Designing a minibinder against RelE

The target is the bacterial toxin RelE: MPTSYKFLITKRAKQDLDKLPVTIRKRIRDKLQFFIANDEPLHFAEKLKERKEGDYRFRIGAYRIVVIVEEKIIYIVRVQHRREVYRK

The starting binder has 94 residues: NKALKEFNKFYDDNVKKYSKLIDKYAGTKAAELYKFLLKLAKDDHKMFMKIVKGEVEEEEGEEGETEEELLLSIKDNMSDMKKIEEMAIKELKQ

The two are predicted to dock like this:
Amino acid sequence: MPTSYKFLITKRAKQDLDKLPVTIRKRIRDKLQFFIANDEPLHFAEKLKERKEGDYRFRIGAYRIVVIVEEKIIYIVRVQHRREVYRK
Amino acid sequence: NKALKEFNKFYDDNVKKYSKLIDKYAGTKAAELYKFLLKLAKDDHKMFMKIVKGEVEEEEGEEGETEEELLLSIKDNMSDMKKIEEMAIKELKQ
């Protein structure tokens, strides 16, 4: 049986998501659900060079989903608007 | 106008293509990939039509989306669709 990935979400990331408009939250959820259903969900992500932010980042519209990957578990640690990434 | 005509043709072509492939490969993983491609194409068309009709928000954080946010969503969908098409082709070669 192929080994599948799973998402787990941190409390901070859950709070980030809960602040978003319903349509944006649904779009993010739908794409993430599709990605995790694939054998290689990180194919849709970019690897981050600076590890203090996380390991990978998904881009969904104006939003960035920062994750840390350990084996087959993808931890969603932040959901940020692209303007928040500029540290203001 | 020219941009609307071109986008509608692009949308119509994708719907026709993906619908045929979904039917042809029904019950396979490739068909599931084409189903998601069709979903993204429809989402892009809806977002583009909101822009064309001026049904956009002026400021971020509202229930709806700004024109910039909609354009970014379309761009990301098109990027994902390219990857998904490659995955579907690879799946069919098995």

The binder's second and third helices and the loop between them face the target. There, Phe34, Phe35 and Phe44 offer aromatic surface, Arg27, Lys31, Arg59 and Arg82 carry positive charge, and a loop at Gly61 exposes its backbone. All structures here are computed, and every verdict on binding is a prediction from a modelled interface, not a measurement. Each candidate is compared with the parent sequence, the best design so far.

Q: Binder Glu63 grazes target Pro21, and binder Asp76 hydrogen-bonds to the target's Gly61 backbone. Is E63L/D76R worth making?

A: Probably not; predicted binding falls sharply, and no reliable pose emerges. Arginine may be both too long for that backbone contact and repelled by this positive surface.

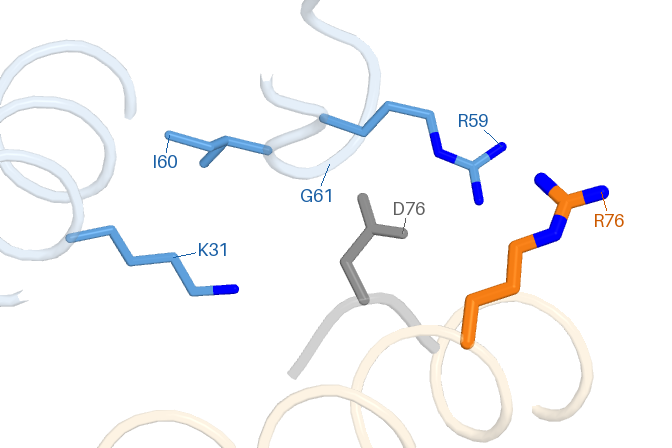
D76R overlaid on the parent's pose near target Lys31, Arg59 and Gly61, with the old side chain gray, the new one orange and target residues blue. Each close-up shows one of several predicted models, with close polar atoms joined by dashes; some don't hold up in repeat predictions, and the text doesn't count them.

Q: Binder Glu63 brushes target Pro21, and binder Glu69 brushes target Ala62, Tyr63 and His81. Would ordering E63Q/E69I give a better binder?

A: No, a much worse one is predicted, with no dependable pose. Such light contacts hardly explain it, though losing negative charge may matter.

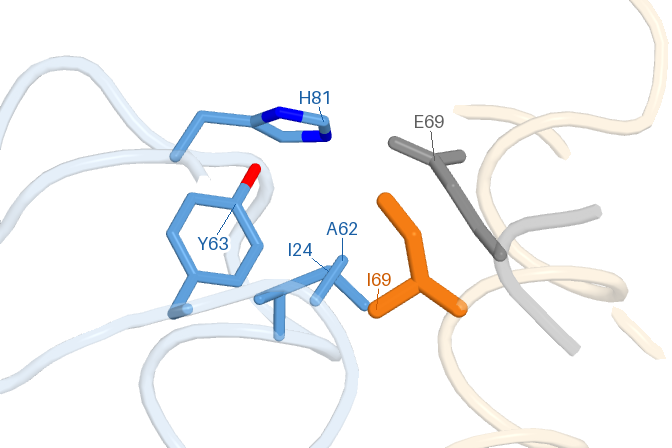
E69I beside target Ala62, Tyr63 and His81.

Q: Binder Glu60 hydrogen-bonds to target His81 and pairs with Arg83; binder Glu65 packs against target Ile24 and pairs with Arg27. True or false: E60P/E65Q binds less tightly than the parent sequence.

A: True, the model says. Pro60 makes no lasting contact and Gln65 hydrogen-bonds to target Thr23, apparently a poor trade for the salt bridges.

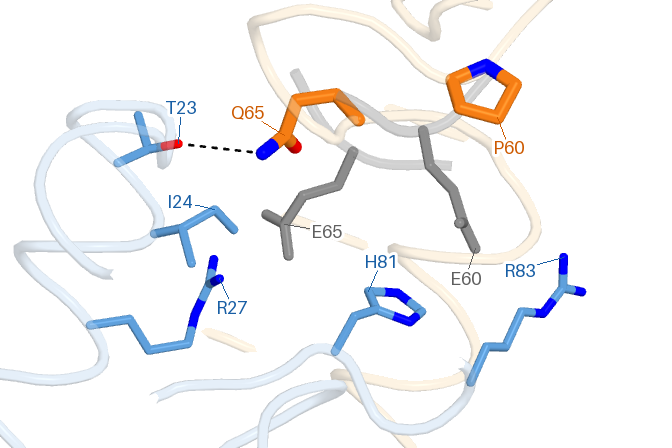
E60P/E65Q with target Thr23, Arg27, His81 and Arg83.

Q: Binder Glu68 forms salt bridges with target Arg82 and Arg83, while binder Ile84 rests on target Phe34 and Phe44. Is E68A/I84V worth it?

A: Probably not; binding is predicted to fall. Ala68 loses contact, and the shorter Val84 reaches only Phe44. Either loss could be responsible.

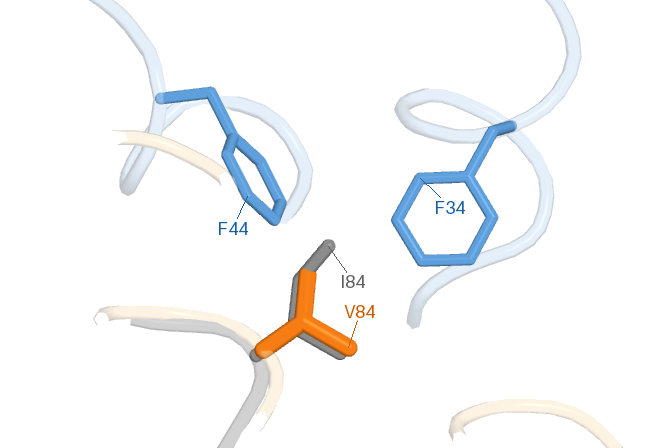
I84V with target Phe34 and Phe44.

Q: Binder Leu40 skims target Lys31, to which binder Asn77 hydrogen-bonds. Would L40M/N77H make a better binder?

A: No, a far weaker one is expected, and the model cannot place it confidently. Histidine's ring may fit badly where asparagine's amide meets the lysine.

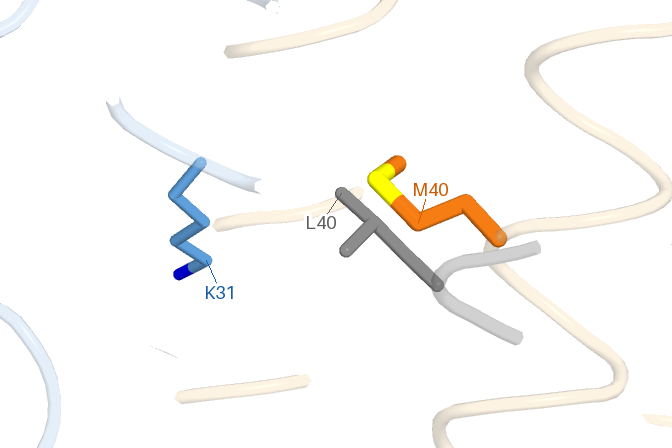
L40M overlaid on the parent's pose near target Lys31.

Q: Binder Phe36 packs against target Lys31 and Phe34, and binder Ser73 hydrogen-bonds to target Arg27. True or false: F36M/S73Y binds less tightly.

A: False; it is predicted to bind far more tightly and becomes the parent sequence. Met36 lies against target Phe34 and Asn38, and Tyr73 spreads over target Arg27, Ile60 and Gly61. Binder Lys39 and Leu40 now meet Phe34 and binder Met47 meets Arg27, although some contacts go, including Lys39's salt bridge to target Asp30. Broader packing probably explains the gain, but either substitution could contribute.

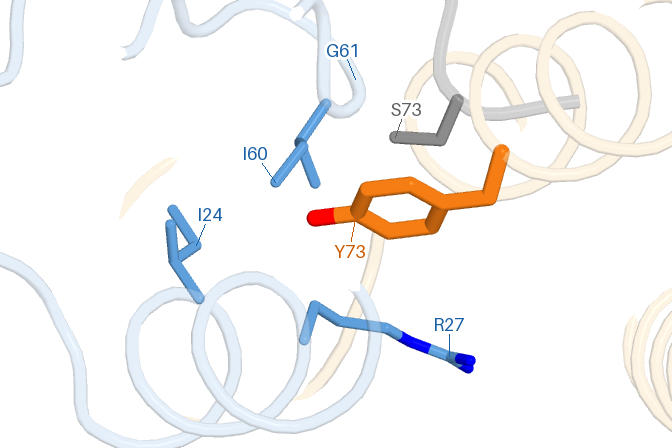
S73Y with target Ile24, Arg27, Ile60 and Gly61.

Q: Binder Glu65 pairs with target Arg27, and binder Tyr73 covers target Arg27, Ile60 and Gly61. Is E65Y/Y73D worth trying?

A: Probably not; a large drop is predicted. Tyr65 packs against target Ile24 and Arg27, while Asp73 takes over the salt bridge and hydrogen-bonds to the target's Gly61 backbone. The Ile60 contact disappears, however, so new polar bonds seemingly cannot replace the ring.

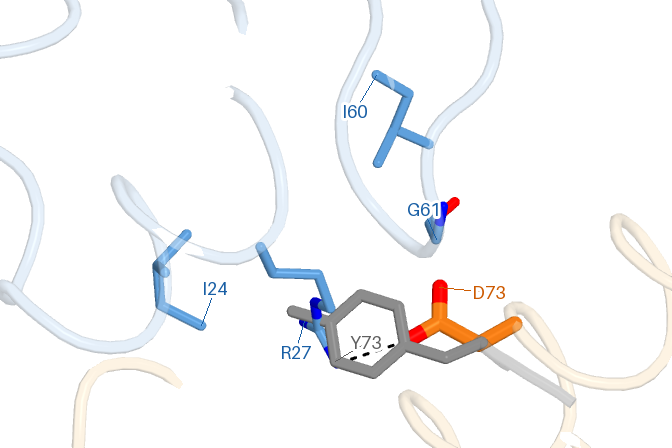
Y73D with target Arg27, Ile60 and Gly61.

Q: Binder Leu40 sits on target Phe34, and binder Met87 on target His43 and Phe44. Would ordering L40M/M87F improve on the parent sequence?

A: No, it is modelled as much worse. Both new residues keep the same partners, so the cause is unclear. Binder Lys39 loses Phe34 and binder Met36 loses target Asn38, suggesting a shifted fit.

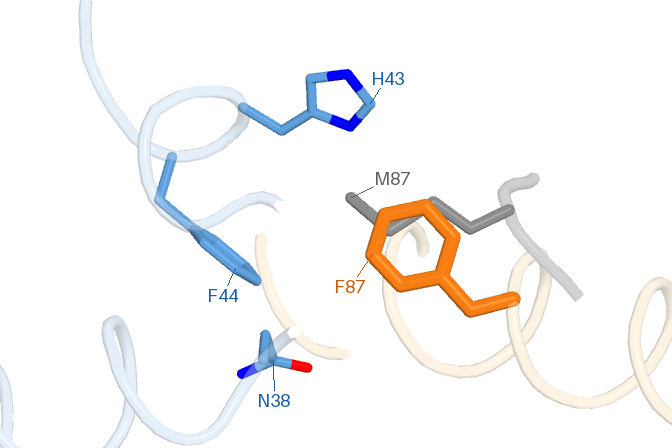
M87F with target Asn38, His43 and Phe44.

Q: Binder Thr66 has no regular target partner, and binder Asn77 hydrogen-bonds to target Lys31. True or false: T66S/N77M binds less tightly.

A: True, by a wide predicted margin. Ser66 stays out of contact, and Met77 merely grazes Lys31, which likely needs a good hydrogen-bond acceptor here. Binder Lys83 also loses its bond to the target's His43 backbone.

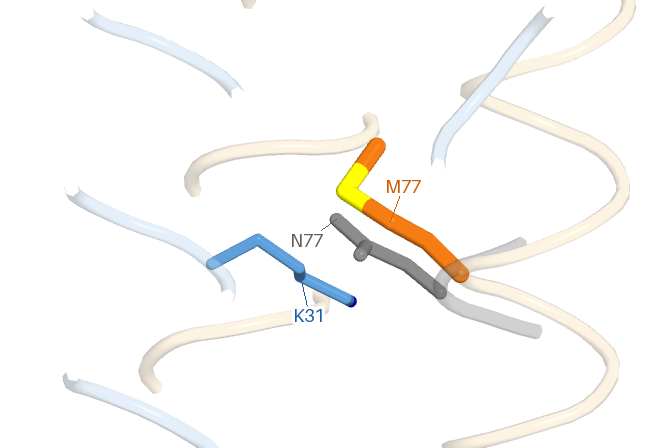
N77M beside target Lys31.

Q: Binder Tyr73 lies across target Arg27, Ile60 and Gly61; binder Asp80 pairs with target Lys31 and touches Phe44. Is Y73A/D80S worthwhile?

A: Probably not; expected binding drops steeply. Ala73 only brushes target Gly61, and Ser80 keeps Phe44 without the salt bridge. Lost packing and lost charge could both count.

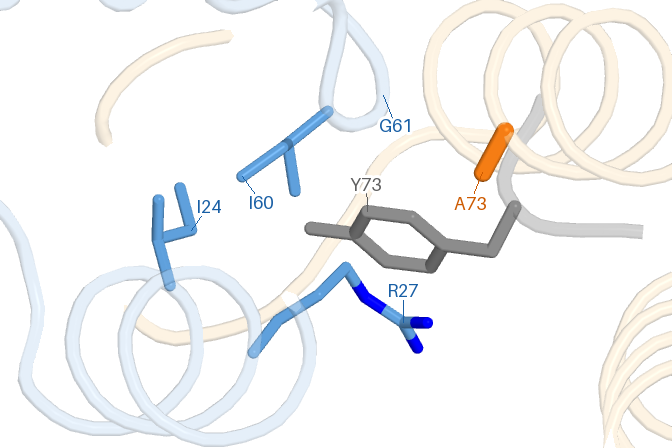
Y73A with target Arg27, Ile60 and Gly61.

Q: Binder Glu32 makes no lasting target contact, and the binder's own Gly61 lightly touches target Pro21. Would E32K/G61S give a better binder?

A: Yes, a better one is predicted, and it becomes the parent sequence. Lys32 remains out of contact, while Ser61 hydrogen-bonds through its backbone to target Thr23. Replacing flexible glycine may steady the loop, though neither substitution is tested alone.

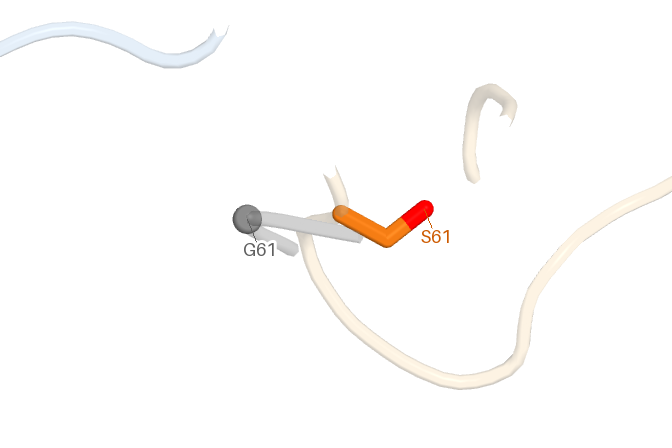
G61S with the earlier binder overlaid on the candidate's pose, and no target residue close enough to draw.

Q: Binder Leu33 grazes target Asn38, and binder Lys39 leans on target Phe34. True or false: L33H/K39Y binds less tightly.

A: True; the prediction is far weaker. Both keep their partners, which explains little. Elsewhere, binder Ser61 loses target Thr23 and binder Met87 loses target Phe44, hinting at a wider rearrangement.

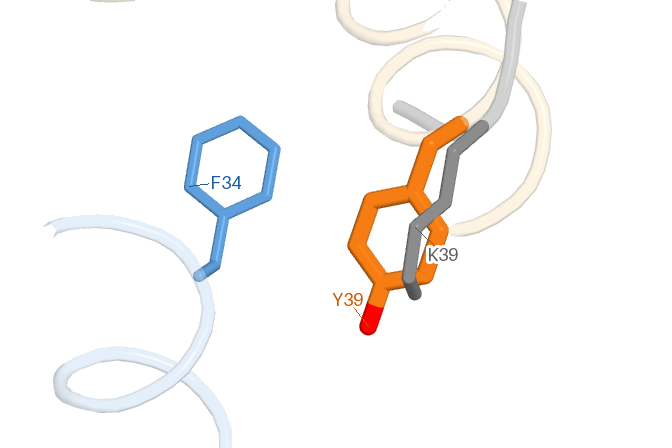
K39Y beside target Phe34.

Q: Binder Glu62 packs against target Pro21 and hydrogen-bonds to the Val22 backbone; binder Asp76 bonds to the target's Gly61 backbone. Is E62A/D76E worth making?

A: Probably not; binding is predicted to fall a long way. Both new residues make only glancing contacts, and the hydrogen bonds vanish. Glutamate keeps the charge at 76, so side-chain length may matter there.

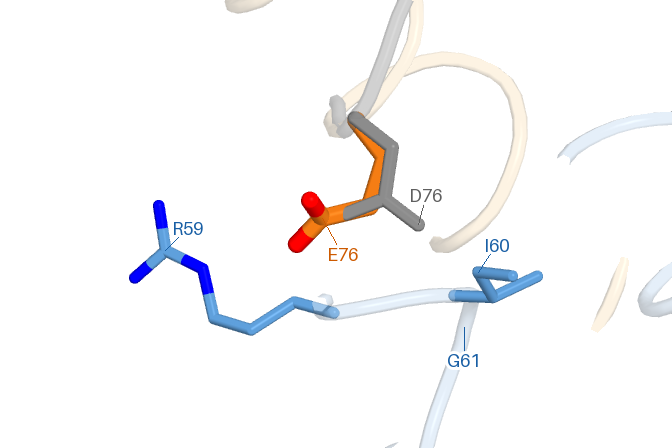
D76E with target Arg59, Ile60 and Gly61.

Q: Binder Leu72 rests on target Gly61 and Ala62, and binder Ile84 on target Phe34 and Phe44. Would ordering L72A/I84P bring an improvement?

A: No, a much poorer binder is predicted, without a trustworthy pose. Alanine removes packing surface, and proline probably disrupts the third helix.

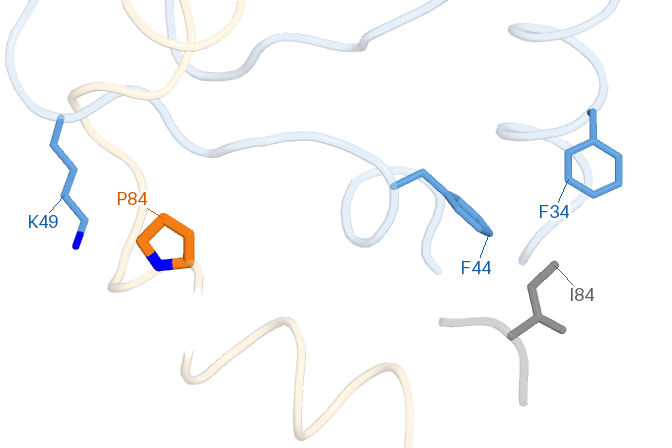
I84P overlaid on the parent's pose near target Phe34, Phe44 and Lys49.

Q: Binder Asn8 has no steady target contact, while binder Ile84 meets target Phe34 and Phe44. True or false: N8F/I84L binds less tightly.

A: False; predicted binding is roughly equal, and the parent sequence stays. Phe8 finds no partner. Unlike valine, Leu84 reaches both target rings, suggesting that hydrophobic reach matters more than exact branching.

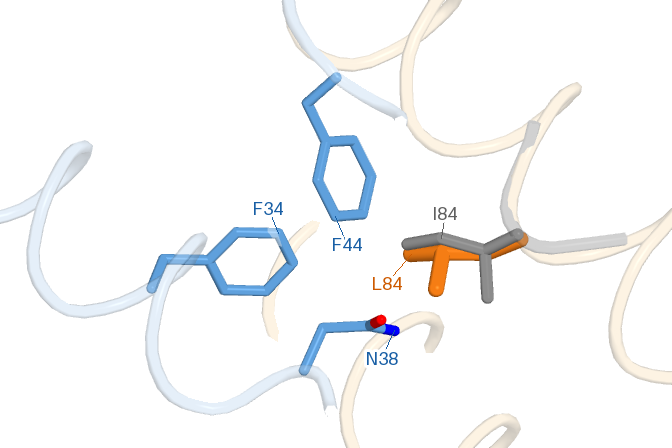
I84L with target Phe34, Asn38 and Phe44.

Q: Binder Leu33 skims target Asn38, and binder Ser79 lacks a lasting partner. Is L33Y/S79D worth it?

A: Not for binding; little change is expected, so it is not kept. Tyr33 still skims Asn38, and Asp79 gains a salt bridge to target Arg59. Binder Lys75 now sits near that arginine too, and repulsion may cancel the benefit.

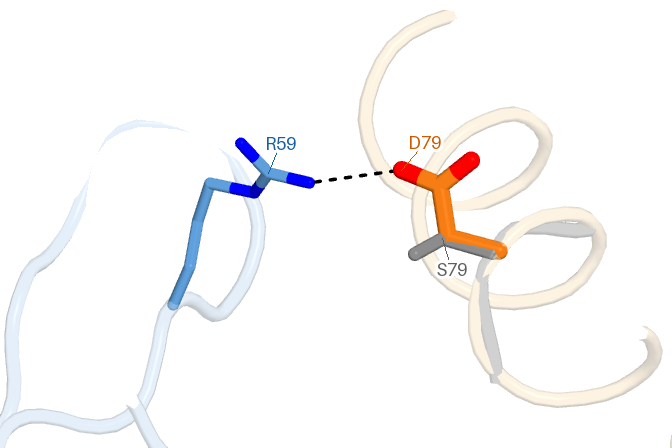
S79D beside target Arg59.

Q: Binder Tyr73 packs against target Arg27, Ile60 and Gly61, and binder Asp80 meets target Lys31 and Phe44. Would Y73S/D80V make a better binder?

A: No, a far worse one is predicted. Ser73 scarcely reaches Arg27 and Gly61, while Val80 packs against target Phe35 and Phe44 but gives up the Lys31 salt bridge. That packing, and a new bridge from binder Asp43 to Arg27, apparently fail to compensate.

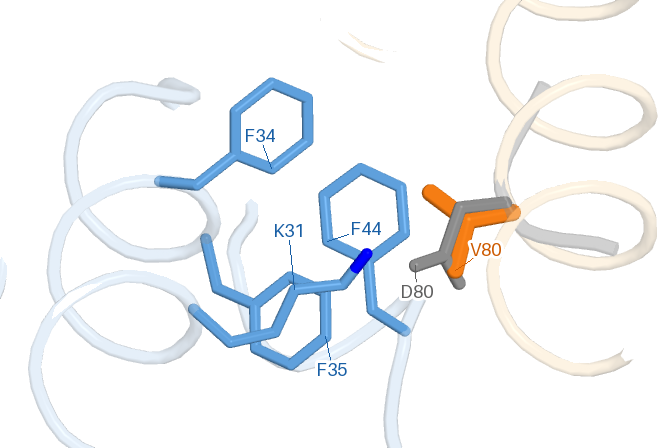
D80V with target Lys31, Phe34, Phe35 and Phe44.

The best design carries E32K/F36M/G61S/S73Y and is predicted, with a confidently modelled interface, to bind far better than the start: NKALKEFNKFYDDNVKKYSKLIDKYAGTKAAKLYKMLLKLAKDDHKMFMKIVKGEVEEEESEEGETEEELLLYIKDNMSDMKKIEEMAIKELKQ

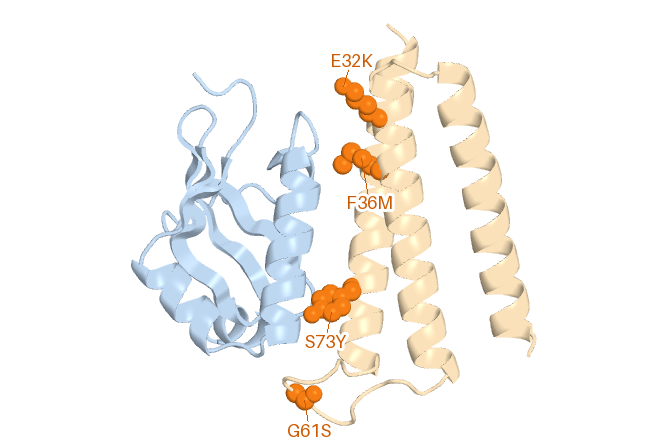
The final complex, with the target pale blue, the binder pale orange and side chains that differ from the start as orange spheres.

The predictions favor a binder that combines broad packing with well-placed polar groups, although paired substitutions leave individual roles inferred. Binder position 73 suits tyrosine, spanning target Arg27, Ile60 and Gly61, with binder Leu72 alongside. Around target Phe34 and Phe44, the favored binder residues are Met36, Lys39, Leu40, Met87 and either isoleucine or leucine at 84.

For polar contacts, the predictions favor binder Asp76 against the target's Gly61 backbone, Asn77 and Asp80 against target Lys31, and Glu65 and Glu68 against target Arg27 and Arg82. In the binder's loop, Ser61 and Glu62 hold target Thr23 and Val22.

The modelled results argue against small residues at binder position 73, longer ones at 76, valine or proline at 84, and stripping away the acids that face the target's positive charges. Aromatic rings at 39 or 87 appear only in weaker candidates, and an extra salt bridge need not raise predicted affinity.